Interviewer: What is the target?

Designer: A glyoxalase-related protein domain-containing protein from Falsihalocynthiibacter, possibly just one domain of it.

Interviewer: And the site?

Designer: A surface of strands and neighbouring loops, with exposed hydrophobic side chains and accessible backbone.

Interviewer: The target sequence is: MRAPRFSRDLNEKDREMSPEFPYLADLKKQAKAMRTTREISHSRALEEIAKRYGYRDWNTLVASAGPQPPVQVGQRVSGLYLQVPFSGKVLSLKSENAGLFRVNIEFDALIDVVIFDSFSNWKNRANKIINTNGVSVDRTTNGHPHMVVSL

The starting design, a 68-residue minibinder with two helices, is: SELEEDYKKMKQFIKDFEKTFKEFMKERKESGNGDPDMDAFYTEAFNERKEKYEKKLKKMEEELKKLQ

The two are predicted to dock like this:
């Protein structure tokens, strides 16, 4: 017996989010851009985008979408990194697994992630895998998330 | 000197550290998704780190006095 058994549902598998398929936030941006050249409602633009990607309607596209990232590339964010507050901008975003997203954040200013009297470690970026709540999967030995992004 | 520049950098960092924490906590309240227990934890952690950074700054200041 093959384990795990792979079963292909043609309709569902063909509609799953993949590296080639934009996130819903990106699709909404495409709909907004479409409206700059067409006199249509936002909901009509979303329906046109859904059809472009092979879905009957927008609700069907959304229903087949996997978990969405909690942030977007270019978004300004604040949070904690190694318990140090930061503010910055999302530089890049990549889906790792269902509901897990690798983010690279550029801080507005250097932060010292070390609290020892005689040593500093200044950081201007962080790269972490976060869930849909903006909380990193990595934790310190004391149970603190390495990163928390305020949503 | 390098120590003087490190001192200024740490001093500015502590000011930014406090401001950024306030912004983080404000955004949590405005999102409506704040968790009182986690927010209390974050505040405690912030206060502990602030104390330690201020001790680090004081140590740098004392080292600068030795160089004068």
């Amino acid at each position: 017996m093959r384990a795990p058994r792979f079963s292909r549902d043609l309709n569902e598998k063909d509609r799953e989010m993949s590296p080639e398929f934009p996130y819903l936030a990106d699709l909404k941006k495409q709909a907004k851009a479409m409206r700059t050249t067409r006199e249509i409602s936002h909901s009509r633009a979303l329906e046109e985008i859904a059809k472009r990607y092979g879905y009957r309607d927008w609700n069907t596209l959304v229903a087949s979408a996997g978990p969405q990232p909690p942030v977007q590339v270019g978004q300004r964010v604040s949070g904690l990194y190694l318990q140090v507050p930061f503010s910055g901008k999302v530089l890049s975003l990549k889906s790792e697994n269902a509901g897990l997203f690798r983010v690279n954040i550029e801080f507005d200013a250097l932060i010292d992630v070390v609290i020892f009297d005689s040593f500093s470690n200044w950081k201007n970026r962080a790269n972490k895998i976060i869930n849909t709540n903006g909380v990193s999967v990595d934790r310190t030995t004391n149970g603190h998330p390495h990163m928390v992004v305020s949503l | 000197s390098e120590l003087e520049e490190d001192y200024k950098k740490m001093k500015q960092f502590i000011k930014d550290f406090e401001k950024t924490f306030k912004e983080f906590m404000k955004e949590r309240k405005e999102s409506g998704n704040g968790d009182p227990d986690m927010d209390a934890f974050y505040t405690e952690a912030f206060n502990e780190r602030k104390e330690k950074y201020e001790k680090k700054l004081k140590k740098m200041e004392e080292e600068l006095k030795k160089l004068q």

How should I read the outcomes?

Designer: All structures and outcomes are computed, and none is confirmed by experiment. Each mutant is compared with the template, the best design so far. Residues numbered up to 68 here are the binder's, and all higher numbers are the target's.

Interviewer: What happens with Lys9 to Leu and Phe46 to Val?

Designer: Lys9, in the first helix, lies against the target's Trp122, while Phe46, in the second, has no consistent contact. The mutant is a better predicted binder and becomes the template. Leu9 meets Phe119 as well as Trp122, and Val46 reaches Leu80. Both add hydrophobic packing, which probably helps, but neither can be credited alone.

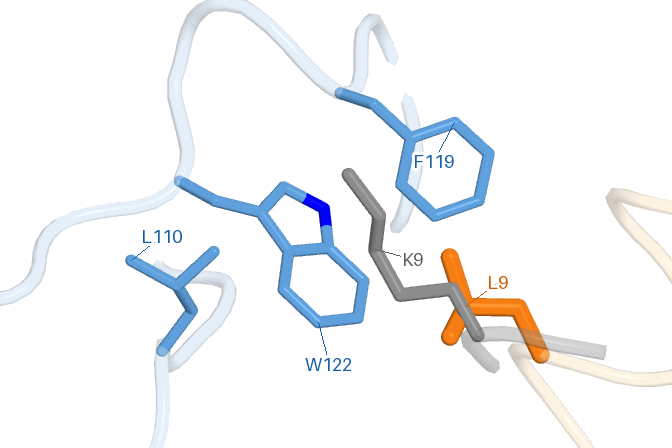
Lys9 to Leu near Leu110, Phe119 and Trp122, with the old side chain gray, the new one orange and target residues blue. Each close-up shows one of several predicted models, with close polar atoms joined by dashes; the text counts only contacts that most of the models share.

Interviewer: And Tyr42 to Leu?

Designer: Tyr42, in the second helix, rests on the target's Leu80 and Val148. The modelled interface improves greatly, so this edit joins the template. Leu42 keeps the same partners, while the binder's Met10 and Phe13 recover contacts with Trp122 and Val84, respectively. A smaller aliphatic side chain may let the helices settle more closely.

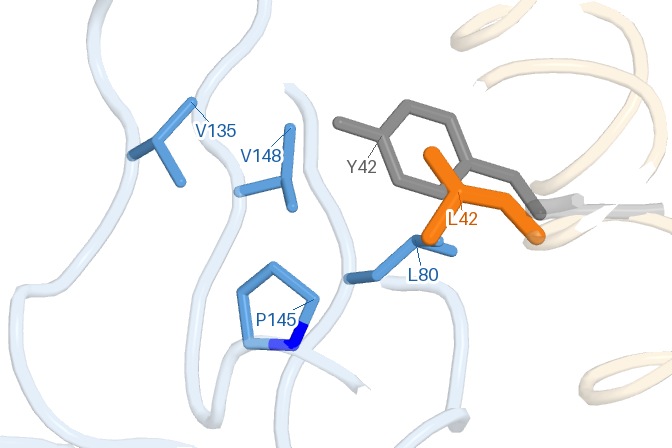
Tyr42 to Leu beside the target's Leu80, Pro145 and Val148.

Interviewer: What about Glu2 to Lys with Phe13 to Leu?

Designer: Glu2 has no lasting contact, whereas Phe13 sits among the target's Val84, Ile111, Asp112 and Trp122. The modelled interface is about as good, and the template stays. Lys2 grazes Ser120, and Leu13 retains only Trp122. A new hydrogen bond from the binder's Asp6 to Trp122 may offset the lost packing.

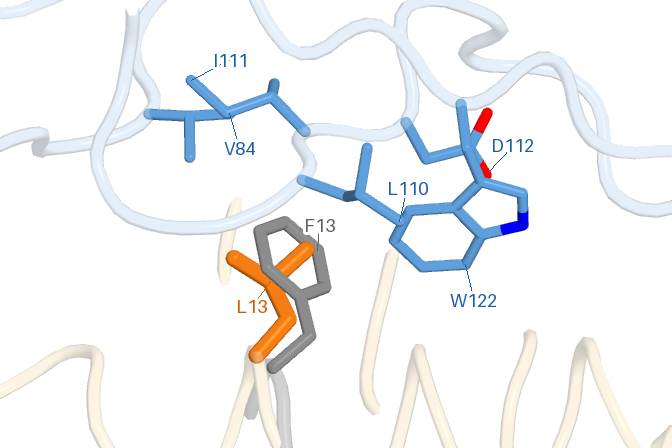
Phe13 to Leu among the target's Val84, Ile111, Asp112 and Trp122.

Interviewer: How about Phe17 to Trp and Thr20 to Val?

Designer: Both lie in the first helix, Phe17 against the target's Val84 and Pro85, Thr20 against Pro85 and Phe86. This is a far poorer predicted binder, with no reliable placement on the target. Tryptophan may be too bulky, though this pair cannot separate the edits.

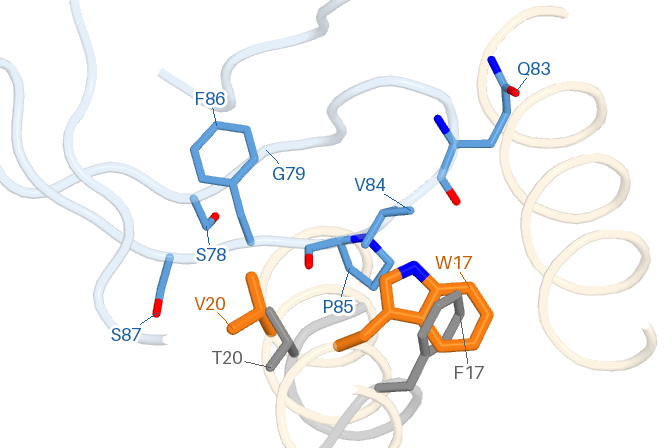
Phe17 to Trp and Thr20 to Val, laid onto the template's pose near Val84, Pro85 and Phe86.

Interviewer: And Phe17 to Lys with Phe41 to Met?

Designer: Phe17 covers Val84 and Pro85, and Phe41, in the second helix, touches the target's Gly143 and His144. The modelled interface deteriorates severely, leaving the pose uncertain. Putting a charge against that hydrophobic patch could be costly, but Met41 may contribute too.

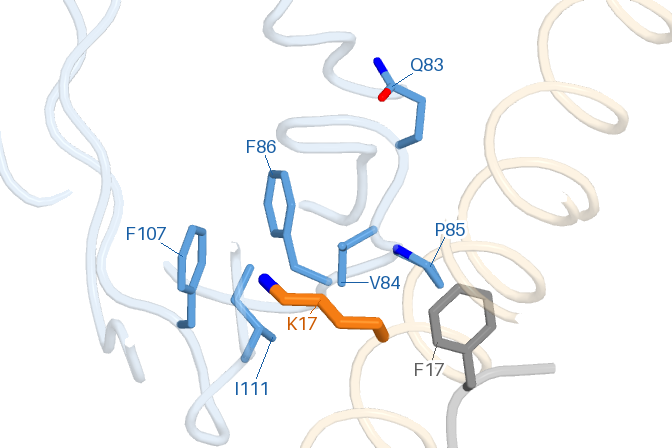
Phe17 to Lys, laid onto the template's pose near Val84, Pro85 and Phe86.

Interviewer: What does Glu23 to Gln do?

Designer: Glu23 only brushes the target's Ser78. Predicted binding is essentially unchanged. Gln23 is just as peripheral, so the charge seems to matter little.

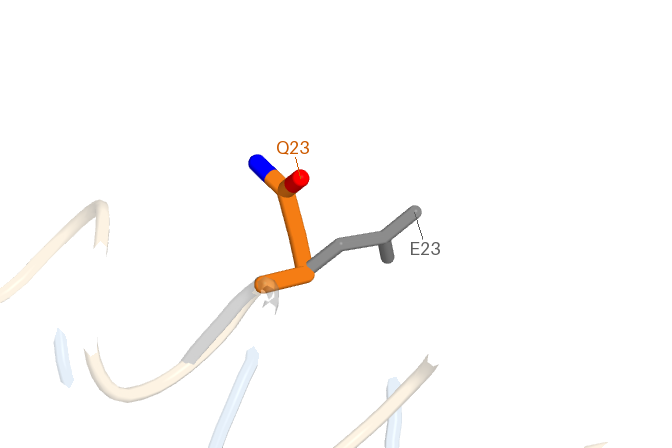
Glu23 to Gln, with no target residue near enough to be drawn.

Interviewer: And Phe13 to Leu by itself?

Designer: The edit removes the ring touching Val84, Ile111, Asp112 and Trp122. The mutant is a comparable predicted binder. Leu13 again keeps only Trp122, while the binder's Asp6 hydrogen-bonds to Trp122 and its Arg49 to the backbone of Asp112. These may compensate, and the ring appears dispensable despite its contacts.

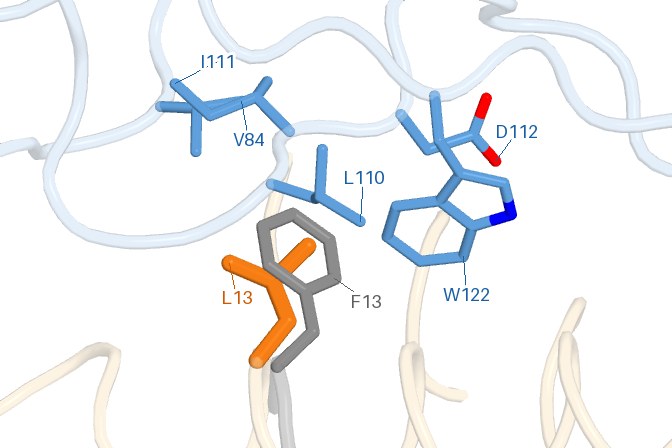
Phe13 to Leu near the target's Val84, Leu110, Ile111 and Trp122.

Interviewer: What about Phe24 to Leu with Arg49 to Tyr?

Designer: Phe24, in the first helix, spans the target's Ser78, Gly79, Leu80, Val148 and Ser150. Arg49, in the second, hydrogen-bonds to the backbone of Leu82 and leans on Gln83 and Ile115. The result is a much poorer predicted binder, without a dependable pose. Leucine offers less surface, and tyrosine lacks arginine's flexible reach, so either could be responsible.

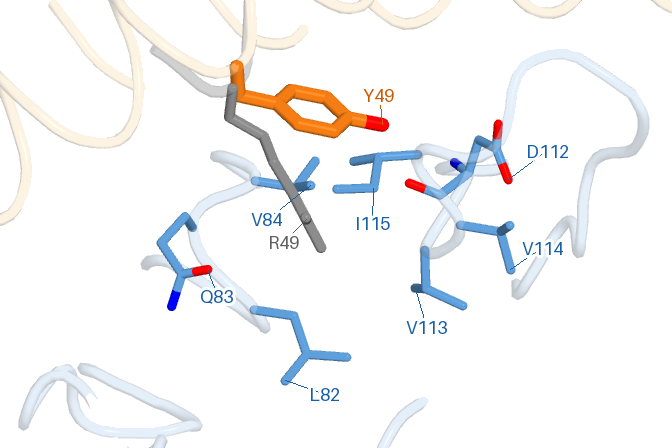
Arg49 to Tyr, laid onto the template's pose near Leu82, Gln83 and Ile115.

Interviewer: How does Lys52 to Thr fare?

Designer: Lys52 lies against the target's Ile115. The modelled interface holds steady. Thr52 still touches Ile115, although the binder's Tyr53 no longer does. Modest packing seems sufficient here, with no need for a charge.

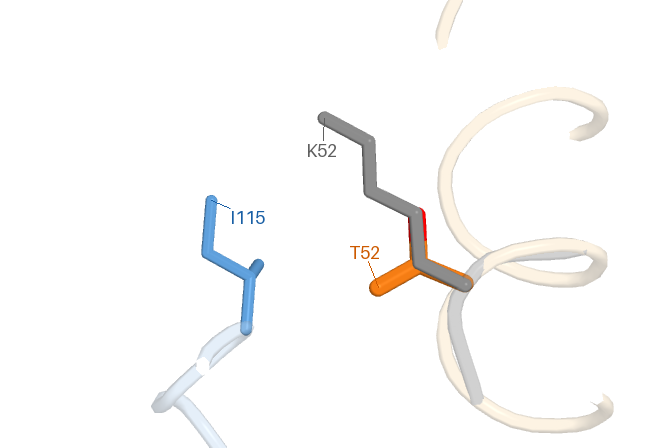
Lys52 to Thr beside the target's Ile115.

Interviewer: And Thr20 to Val with Ala45 to Pro?

Designer: Thr20 contacts Pro85 and Phe86, and Ala45, in the second helix, contacts His144. Predicted binding stays about level. Val20, similar in shape to threonine, keeps both partners, and Pro45 adds Gln83, while the binder's Lys56 loses its hold on Val114 and Asp117. Since Val20 is tolerated here, Trp17 is the likelier cause of the earlier loss.

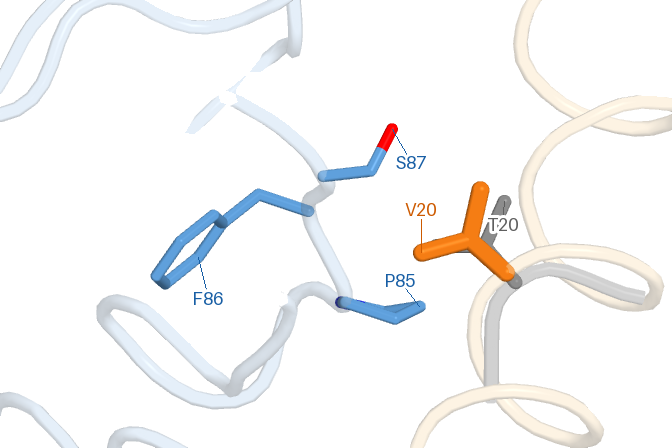
Thr20 to Val near the target's Pro85, Phe86 and Ser87.

Interviewer: What happens with Leu9 to Ala and Lys56 to Val?

Designer: In the template, Leu9 touches the target's Leu110 and Trp122. Lys56, in the second helix, forms a salt bridge with Asp112, hydrogen-bonds to Ser120 and the backbone of Val114, Phe116 and Phe119, and rests on Asp117. The modelled interface deteriorates sharply. Neither replacement keeps a stable contact, and the binder's Met10 also loses Asp112 and Trp122. Valine cannot supply lysine's polar network, but the lost leucine packing may matter too.

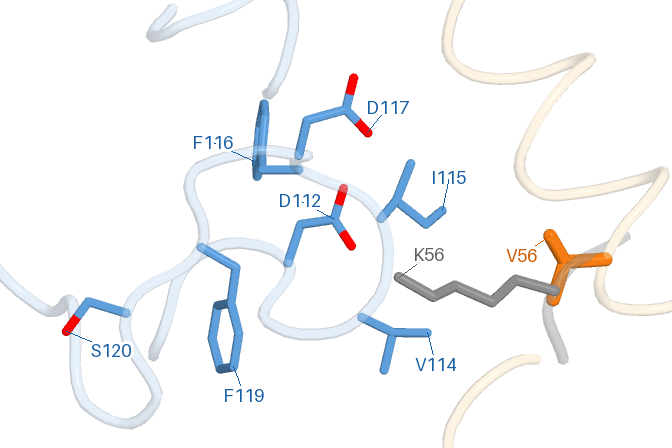
Lys56 to Val by the target's Asp112, Val114, Phe116, Phe119 and Ser120.

Interviewer: And Phe41 to Gly?

Designer: Phe41 lies on Gly143 and His144. The mutant is an equivalent predicted binder, though Gly41 hardly reaches His144. That ring apparently contributes little, which points to Lys17 rather than Met41 in their earlier pairing.

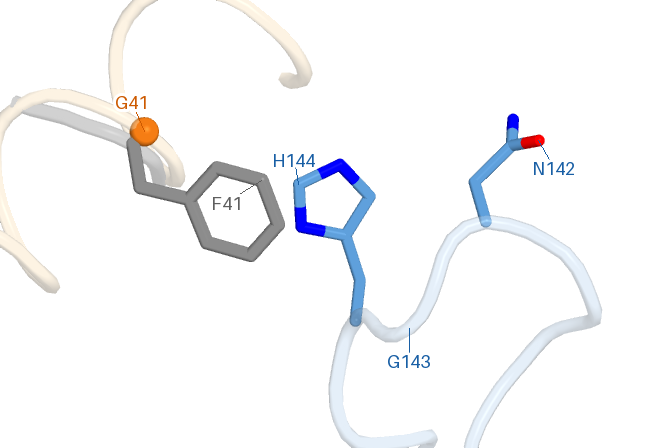
Phe41 to Gly beside the target's Asn142, Gly143 and His144.

Interviewer: What about Ala45 to Pro with Glu48 to Ala?

Designer: Ala45 touches His144, and Glu48 has no regular partner on the target. The modelled interface neither improves nor deteriorates appreciably. Pro45 again adds Gln83, and Ala48 stays clear. Proline often strains a helix, which might cancel any gain from the contact.

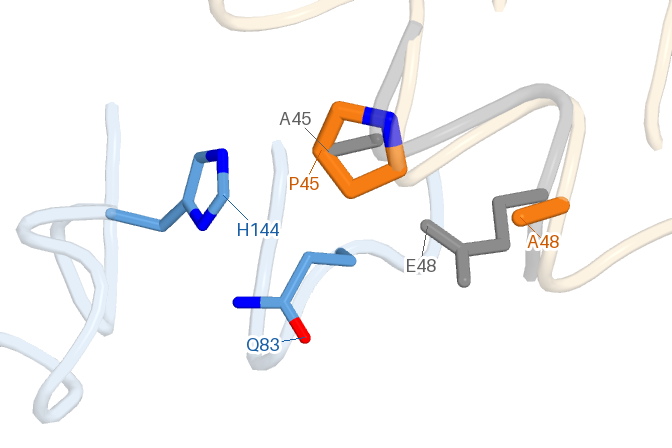
Ala45 to Pro and Glu48 to Ala near the target's Gln83 and His144.

Interviewer: And Ser31 to Ala with Ala45 to Pro?

Designer: Ser31, late in the first helix, skims the target's Leu151, while Ala45 meets His144. This is a similar predicted binder. Ala31 remains marginal, Pro45 touches Gln83 and His144, and the binder's Phe41 loses Gly143. These edges seem forgiving.

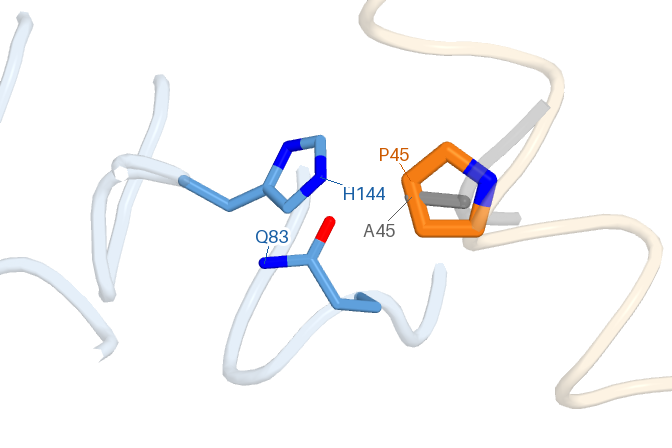
Ala45 to Pro beside the target's Gln83 and His144.

Interviewer: How about Asp6 to Ser and Leu42 to Phe?

Designer: Asp6 makes glancing contact with Trp122, and Leu42 sits on Leu80 and Val148. The mutant is a far poorer predicted binder. Phe42 keeps those partners and Ser6 grazes Phe116, but the pose shifts. The binder gains hydrogen bonds to Ser150 and Leu151, while its Leu9 and Met10 leave Trp122. As with tyrosine, a ring at position 42 may hinder seating.

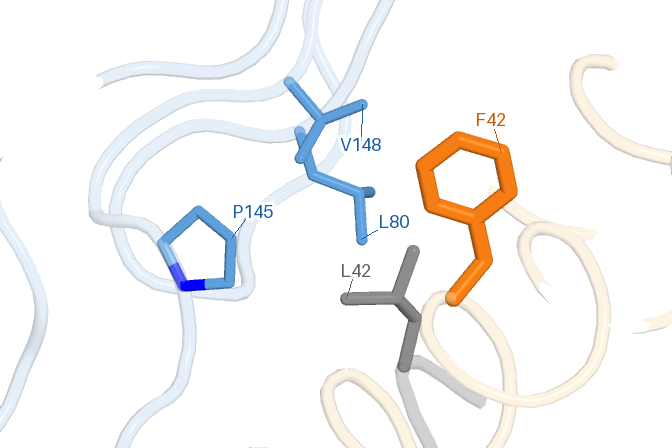
Leu42 to Phe near the target's Leu80, Pro145 and Val148.

Interviewer: And Phe24 to Leu with Glu27 to Arg?

Designer: Phe24 bridges the target's Ser78 to Leu80 stretch and its Val148 and Ser150, and Glu27 hydrogen-bonds to Ser78. The modelled interface deteriorates, though not drastically. Leu24 loses Val148 and Ser150, while Arg27 keeps the hydrogen bond and adds Leu151. Leucine's shorter reach is a plausible cause, although it is not isolated. Because a pose survives here, Tyr49 probably contributes to the earlier, larger loss.

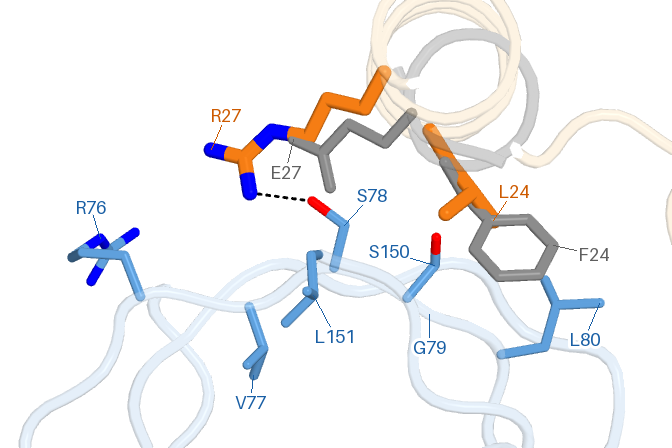
Phe24 to Leu and Glu27 to Arg near the target's Ser78, Leu80, Ser150 and Leu151.

Interviewer: What does Asp6 to Ser do alone?

Designer: Asp6 just brushes Trp122. Predicted binding is much the same, and Ser6 has no persistent contact. That implicates Phe42 in the loss seen when the two are combined.

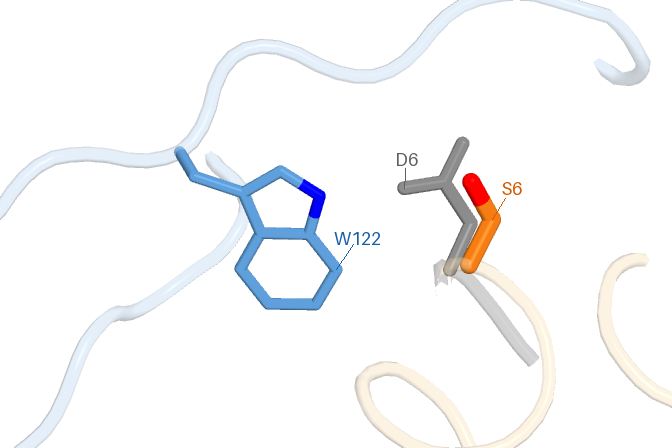
Asp6 to Ser near the target's Trp122.

Interviewer: And Ala45 to Leu with Lys56 to Asn?

Designer: Ala45 touches His144, and Lys56 engages the target's loop from Asp112 to Ser120. The modelled interface deteriorates heavily, and no trustworthy pose emerges. Asparagine, like valine, is short and uncharged, so it probably cannot replace lysine. Crowding by Leu45 is also possible.

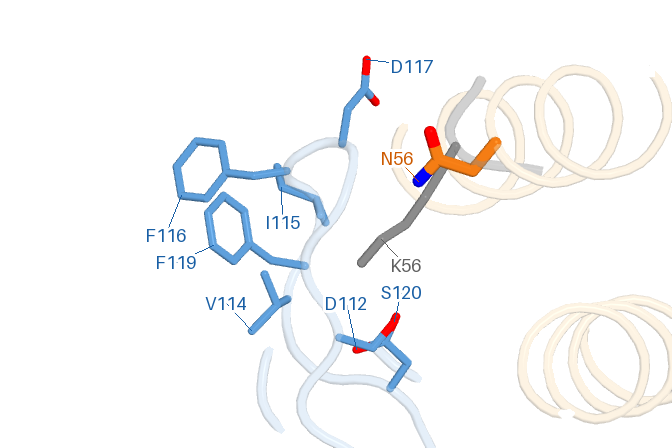
Lys56 to Asn, shown with the target's Asp112, Val114, Phe116, Phe119 and Ser120.

Interviewer: Which design is best overall?

Designer: The template carrying Lys9 to Leu, Phe46 to Val and Tyr42 to Leu. It is a far better predicted binder than the start, with a confidently modelled interface.

Its sequence is: SELEEDYKLMKQFIKDFEKTFKEFMKERKESGNGDPDMDAFLTEAVNERKEKYEKKLKKMEEELKKLQ

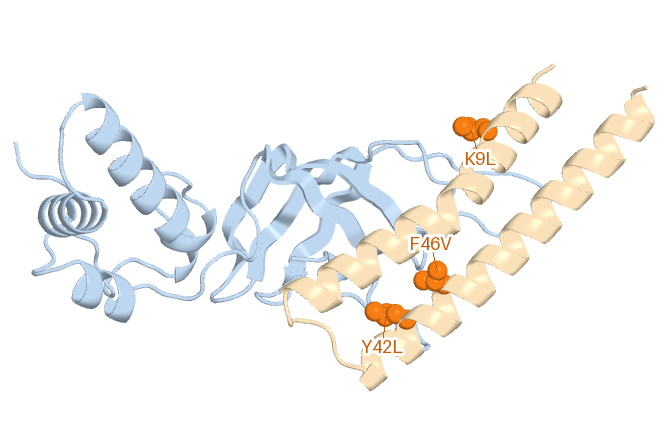
The final complex, with the target pale blue, the binder pale orange and side chains that differ from the start as orange spheres.

Interviewer: So what does this target want from a binder?

Designer: The predictions favor well-fitted hydrophobic packing alongside long, positively charged side chains that reach the target's backbone. The clearest preference is leucine at binder position 42, against Leu80 and Val148, where aromatic rings are best avoided. Leu9 by Trp122 and Val46 by Leu80 are favored as a pair.

They also favor keeping Phe17 on Val84 and Pro85, Phe24 across Leu80 and Val148, Arg49 at the backbone of Leu82, and Lys56 in the Asp112 loop, although that evidence comes entirely from paired edits. Avoid extra bulk or charge at 17, a smaller side chain at 24, tyrosine at 49 and short, neutral residues at 56. Positions 6, 13, 23, 41 and 52 tolerate the edits tried, so touching the target does not by itself make a residue essential.